The target is a DUF4923 family protein from Pontibacter, possibly a single domain of it: MKKLKFLSYLIATLLMVTTVSCDDDDDDALPNNTSLLTASEWTGDKVYFQGMDVTNNPLSPIDVKSVKITFKSDGTYSGQIEGVSKSGTWEFNQTETQIIMDKDTNDELIADIKRLTSTEFWAEGDFAGVGEDVEIRFVH

Starting nanobody, numbered sequentially rather than by an antibody scheme: EVQLVESGGGLVQAGGSLGLSCSASGLNFLFQTMGWYRQAPGKQREFVARITGSGRTEYADTVKGRFTISRDNAKNTVYLQMNSLKPEDTAVYYCSSLFLDVKQYWGQGTLVTVSS

All structures and outcomes here are computed predictions, not assay measurements.

## Mutant 1: position 30

p.Leu30Ile in CDR1 outperforms the starting design in silico and becomes the parent. Leu30 lies against target Ile81 and Glu82, whereas Ile30 keeps only Ile81. With nothing gained, the contacts don't explain the improvement.

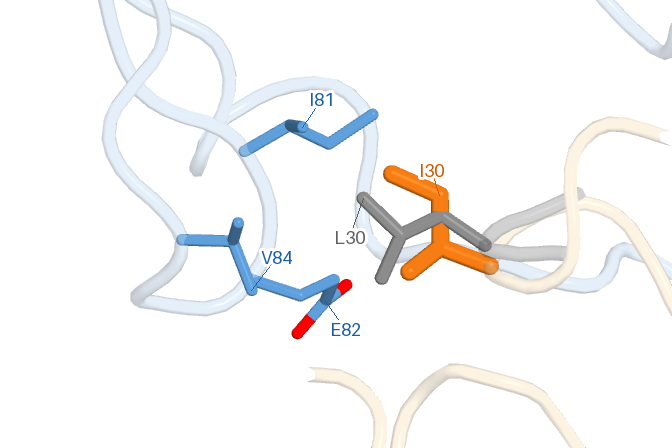
p.Leu30Ile, with the old side chain gray, the new one orange and target Ile81, Glu82 and Val84 blue. Only one of the repeated predictions is pictured each time, with dashes for its possible hydrogen bonds; the description keeps to bonds found in a majority of the models.

## Mutant 2: position 53

p.Gly53Leu in CDR2 is predicted to weaken binding greatly. Gly53 makes a backbone-to-backbone hydrogen bond with target Pro61, while the mutant cannot be placed reliably on the target. Such a close approach may depend on glycine's small size or backbone freedom.

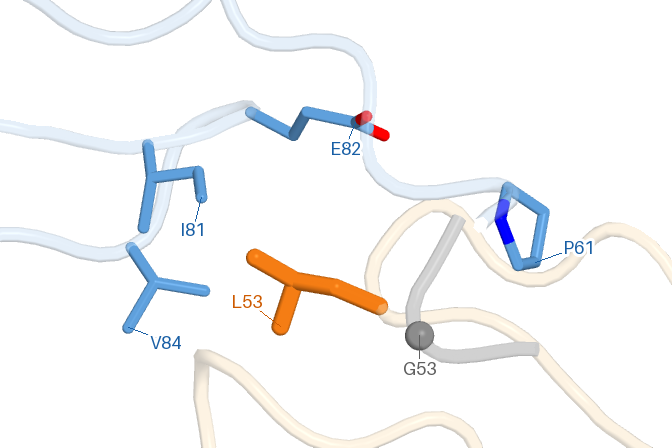
p.Gly53Leu beside target Pro61, Ile81, Glu82 and Val84.

## Mutant 3: position 53

With p.Gly53Met, computed binding drops sharply. Again, no dependable binding mode replaces the parent's backbone pairing with target Pro61. Methionine is unbranched and more flexible than leucine, so the trouble probably goes beyond leucine's shape.

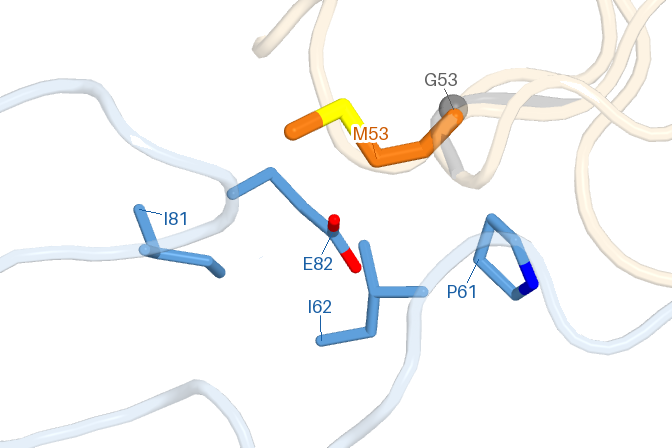
p.Gly53Met laid onto the parent's pose, with target Pro61, Ile62, Ile81 and Glu82.

## Mutant 4: position 100

p.Leu100Pro in CDR3 comes out far behind in the prediction. Leu100 rests on target Phe49, but the mutant's placement is too uncertain to assign contacts. Proline restricts the backbone and removes its NH, which could distort the loop.

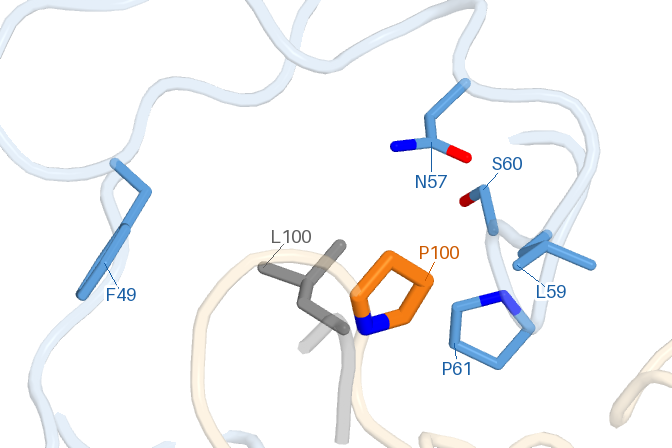
p.Leu100Pro near target Phe49, Leu59 and Pro61.

## Mutant 5: positions 52 and 105

p.Thr52Met/p.Tyr105Ser is expected to be a weaker binder than the parent. In CDR2, Thr52 only grazes target Pro58, Ser60 and Pro61, and Met52 settles against Pro61. In CDR3, Ser105 gives up the tyrosine's packing on target Val130. Losing that hydrophobic cover is a plausible cost, but neither mutation is tested alone.

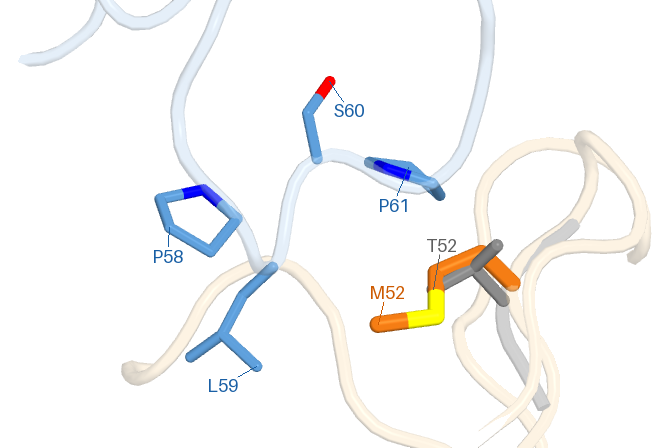
p.Thr52Met against target Pro58, Leu59, Ser60 and Pro61.

## Mutant 6: position 100

p.Leu100Arg underperforms in silico. The side chain leaves target Phe49 for Val54 and Leu59. Binder Phe99 picks up Phe49, while binder Phe31 loses target Pro61. Arginine has reach, but its charge likely suits this nonpolar patch poorly.

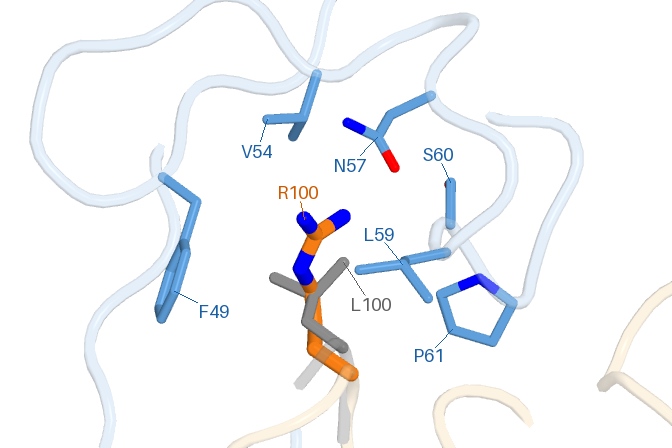
p.Leu100Arg among target Phe49, Val54 and Leu59.

## Mutant 7: position 56

p.Arg56Ile in CDR2 leaves computed binding about the same and is not kept. Arg56 hydrogen-bonds to the backbone of target Pro58 and Ser60. Ile56 makes no lasting contact, and binder Phe31 loses target Pro61. The arginine's bonds seem to add little, perhaps because water can replace them.

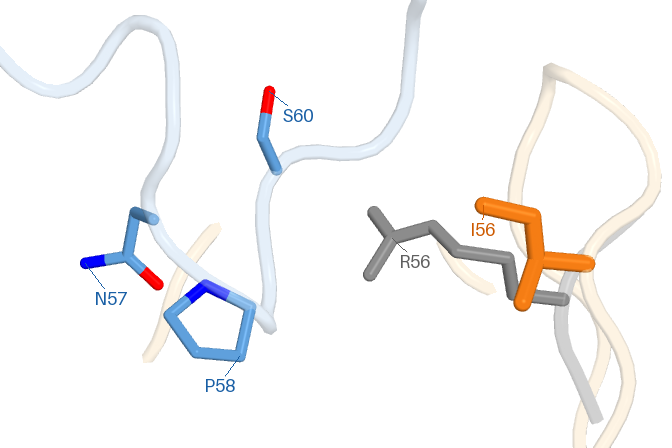
p.Arg56Ile next to target Asn57, Pro58 and Ser60.

## Mutant 8: positions 53 and 54

Computed binding goes down steeply with p.Gly53Val/p.Ser54Leu. Both parent residues hydrogen-bond, backbone to backbone, with target Pro61, and Ser54 also touches target Ile62. The mutant offers only packing: Val53 on target Pro61 and Glu82, Leu54 on target Asp63, and Phe99 newly on target Phe49. That is apparently a poor trade. Replacing Gly53 could suffice, given the earlier mutants, so Leu54's share is unknown.

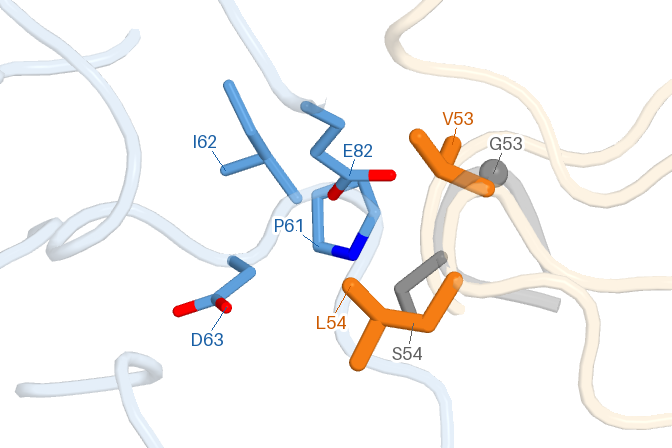
p.Gly53Val/p.Ser54Leu with target Pro61, Ile62, Asp63 and Glu82.

## Mutant 9: position 100

p.Leu100Met is predicted to strengthen binding and joins Ile30 in the parent. Met100 keeps leucine's contact with target Phe49 and adds Val54 and Leu59, while binder Phe99 also gains Phe49. Methionine seems to supply the reach seen with arginine, without bringing a charge or abandoning the aromatic ring.

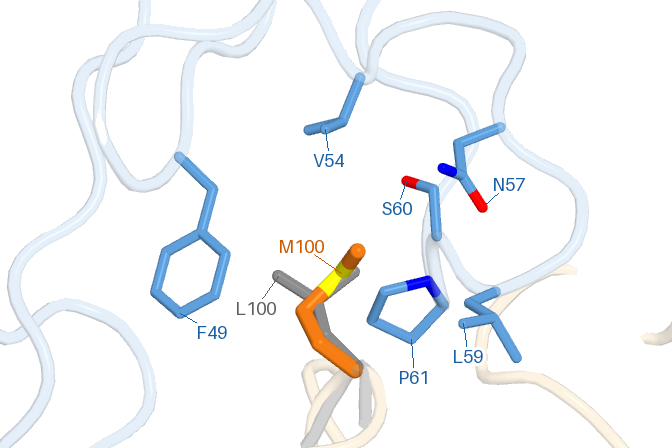
p.Leu100Met among target Phe49, Val54 and Leu59.

## Mutant 10: position 31

p.Phe31Tyr in CDR1 underperforms the parent by a wide margin in silico. Phe31 sits among target Ile62, Ile81, Phe127, Ala128 and Ile136, and Tyr31 retains all but Ile81. The likely problem is the hydroxyl, which would have to shed water in a hydrophobic pocket with no evident hydrogen-bond partner.

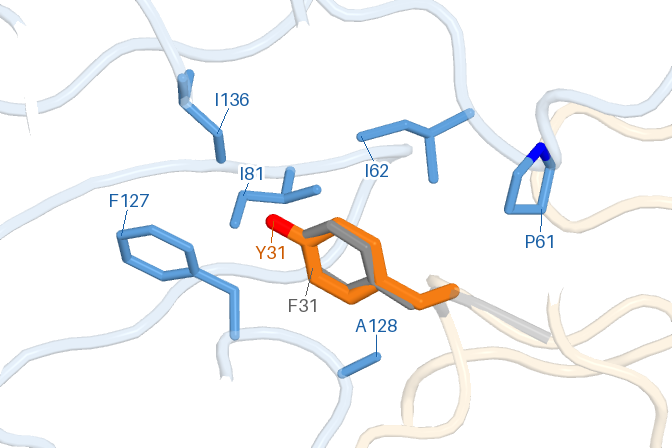
p.Phe31Tyr with target Ile62, Ile81, Phe127, Ala128 and Ile136.

## Mutant 11: positions 98 and 101

p.Leu98Asp/p.Asp101Glu in CDR3 comes out ahead in the prediction, and both mutations are carried forward. Neither leucine nor aspartate at 98 touches the target consistently, and Glu101 leans on target Leu59 as Asp101 does. The contacts offer no explanation, and the credit cannot be divided.

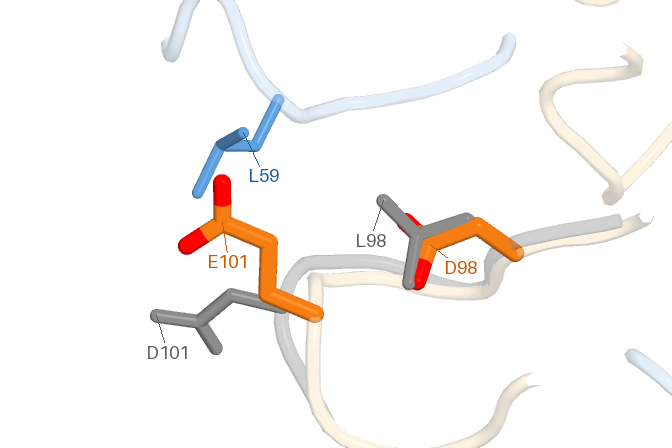
p.Leu98Asp/p.Asp101Glu with target Leu59.

## Mutant 12: position 32

p.Gln32Met in CDR1 is roughly level with the parent in silico, and Gln32 stays. A hydrogen bond to the backbone of target Ala128 gives way to packing on target Val130. The loss and gain may simply cancel.

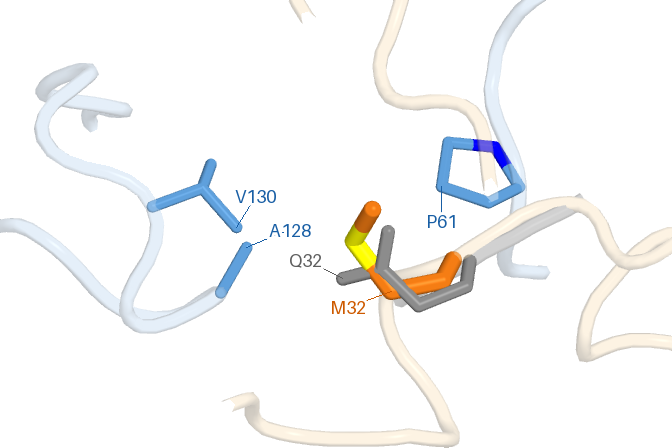
p.Gln32Met near target Pro61, Ala128 and Val130.

## Mutant 13: positions 28 and 103

p.Asn28Leu/p.Lys103Met is expected to be a much weaker binder. Asn28 in CDR1 hydrogen-bonds to the backbone of target Phe127 and both pairs backbones with and touches target Ala128. Leu28 merely rests against Phe127. In CDR3, Met103 keeps lysine's contact with target Val130 but loses Glu132.

The change spreads: binder Phe99 and Val102 also lose Glu132 and binder Phe31 loses target Ile81, although Met100 gains target Asn57 and Ser60. Lost hydrogen bonds, the missing positive charge near Glu132, or both could be responsible.

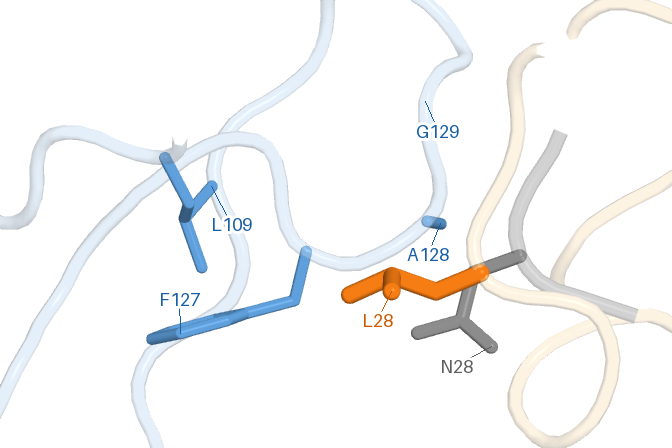
p.Asn28Leu beside target Phe127, Ala128 and Gly129.

## Mutant 14: position 33

Computed binding hardly moves with p.Thr33Trp in CDR1, so the parent is unchanged. Thr33 just brushes target Leu59 and Pro61, whereas Trp33 packs against both and hydrogen-bonds to the Leu59 backbone. The cost of fitting in a large ring may offset those gains.

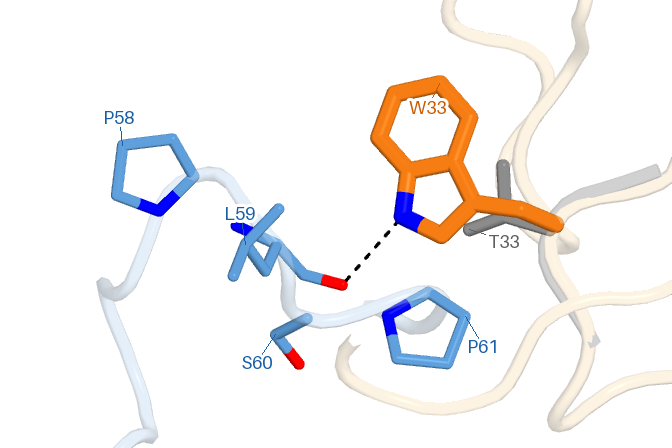
p.Thr33Trp against target Pro58, Leu59, Ser60 and Pro61.

## Mutant 15: positions 33 and 52

p.Thr33Trp/p.Thr52Ser outperforms the parent in silico, and both mutations are kept. Trp33 again replaces a glancing contact with packing on target Leu59 and Pro61 and a hydrogen bond to the Leu59 backbone. Ser52 touches Pro61 as Thr52 does.

Since Trp33 alone is neutral on the same parent, Ser52 makes the difference here. Removing threonine's methyl may give the ring room, but Ser52 is never tested alone and could help independently.

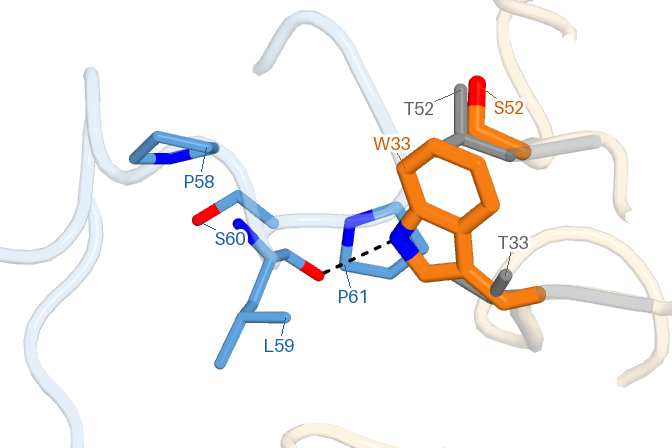
p.Thr33Trp/p.Thr52Ser against target Pro58, Leu59, Ser60 and Pro61.

## The resulting design

Mutant 15 is the best overall, carrying p.Leu30Ile/p.Thr33Trp/p.Thr52Ser/p.Leu98Asp/p.Leu100Met/p.Asp101Glu. It comes out far ahead of the start in the prediction, with a confidently modelled interface.

Final sequence: EVQLVESGGGLVQAGGSLGLSCSASGLNFIFQWMGWYRQAPGKQREFVARISGSGRTEYADTVKGRFTISRDNAKNTVYLQMNSLKPEDTAVYYCSSDFMEVKQYWGQGTLVTVSS

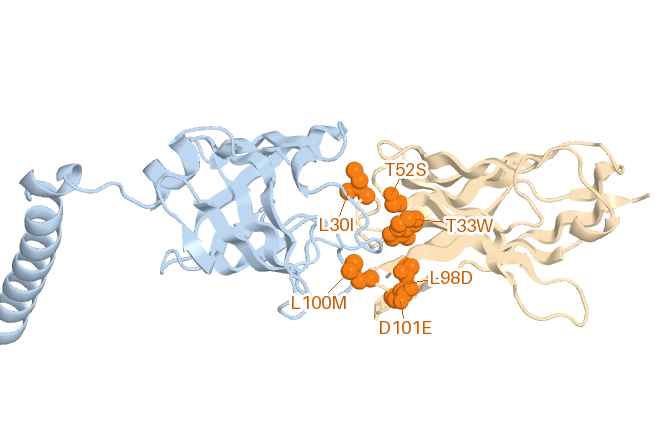
The whole final complex, with the target pale blue, the binder pale orange and side chains that differ from the start as orange spheres.

## What this target wants

The predictions favor nonpolar side chains on the target's hydrophobic patches. Binder Phe31 fills the pocket around target Ile62, Ile81 and Phe127, and binder Met100 spans target Phe49, Val54 and Leu59. Binder Phe99 also packs broadly, though it is never mutated.

Along the target's Leu59 to Pro61 loop, they favor binder Gly53 and Ser54 pairing with the backbone, and large Trp33 together with small Ser52. On the target's Phe127 to Glu132 loop, they support keeping the binder's hydrogen-bonding Asn28, positive Lys103 and aromatic Tyr105, although that evidence comes only from double mutants. Binder Ile30 and the Asp98/Glu101 pair are preferred for unclear reasons, while positions 32 and 56 tolerate the replacements tried.

The predictions argue against replacing Gly53 with anything bulky, adding a hydroxyl to Phe31, or putting proline or arginine at binder position 100.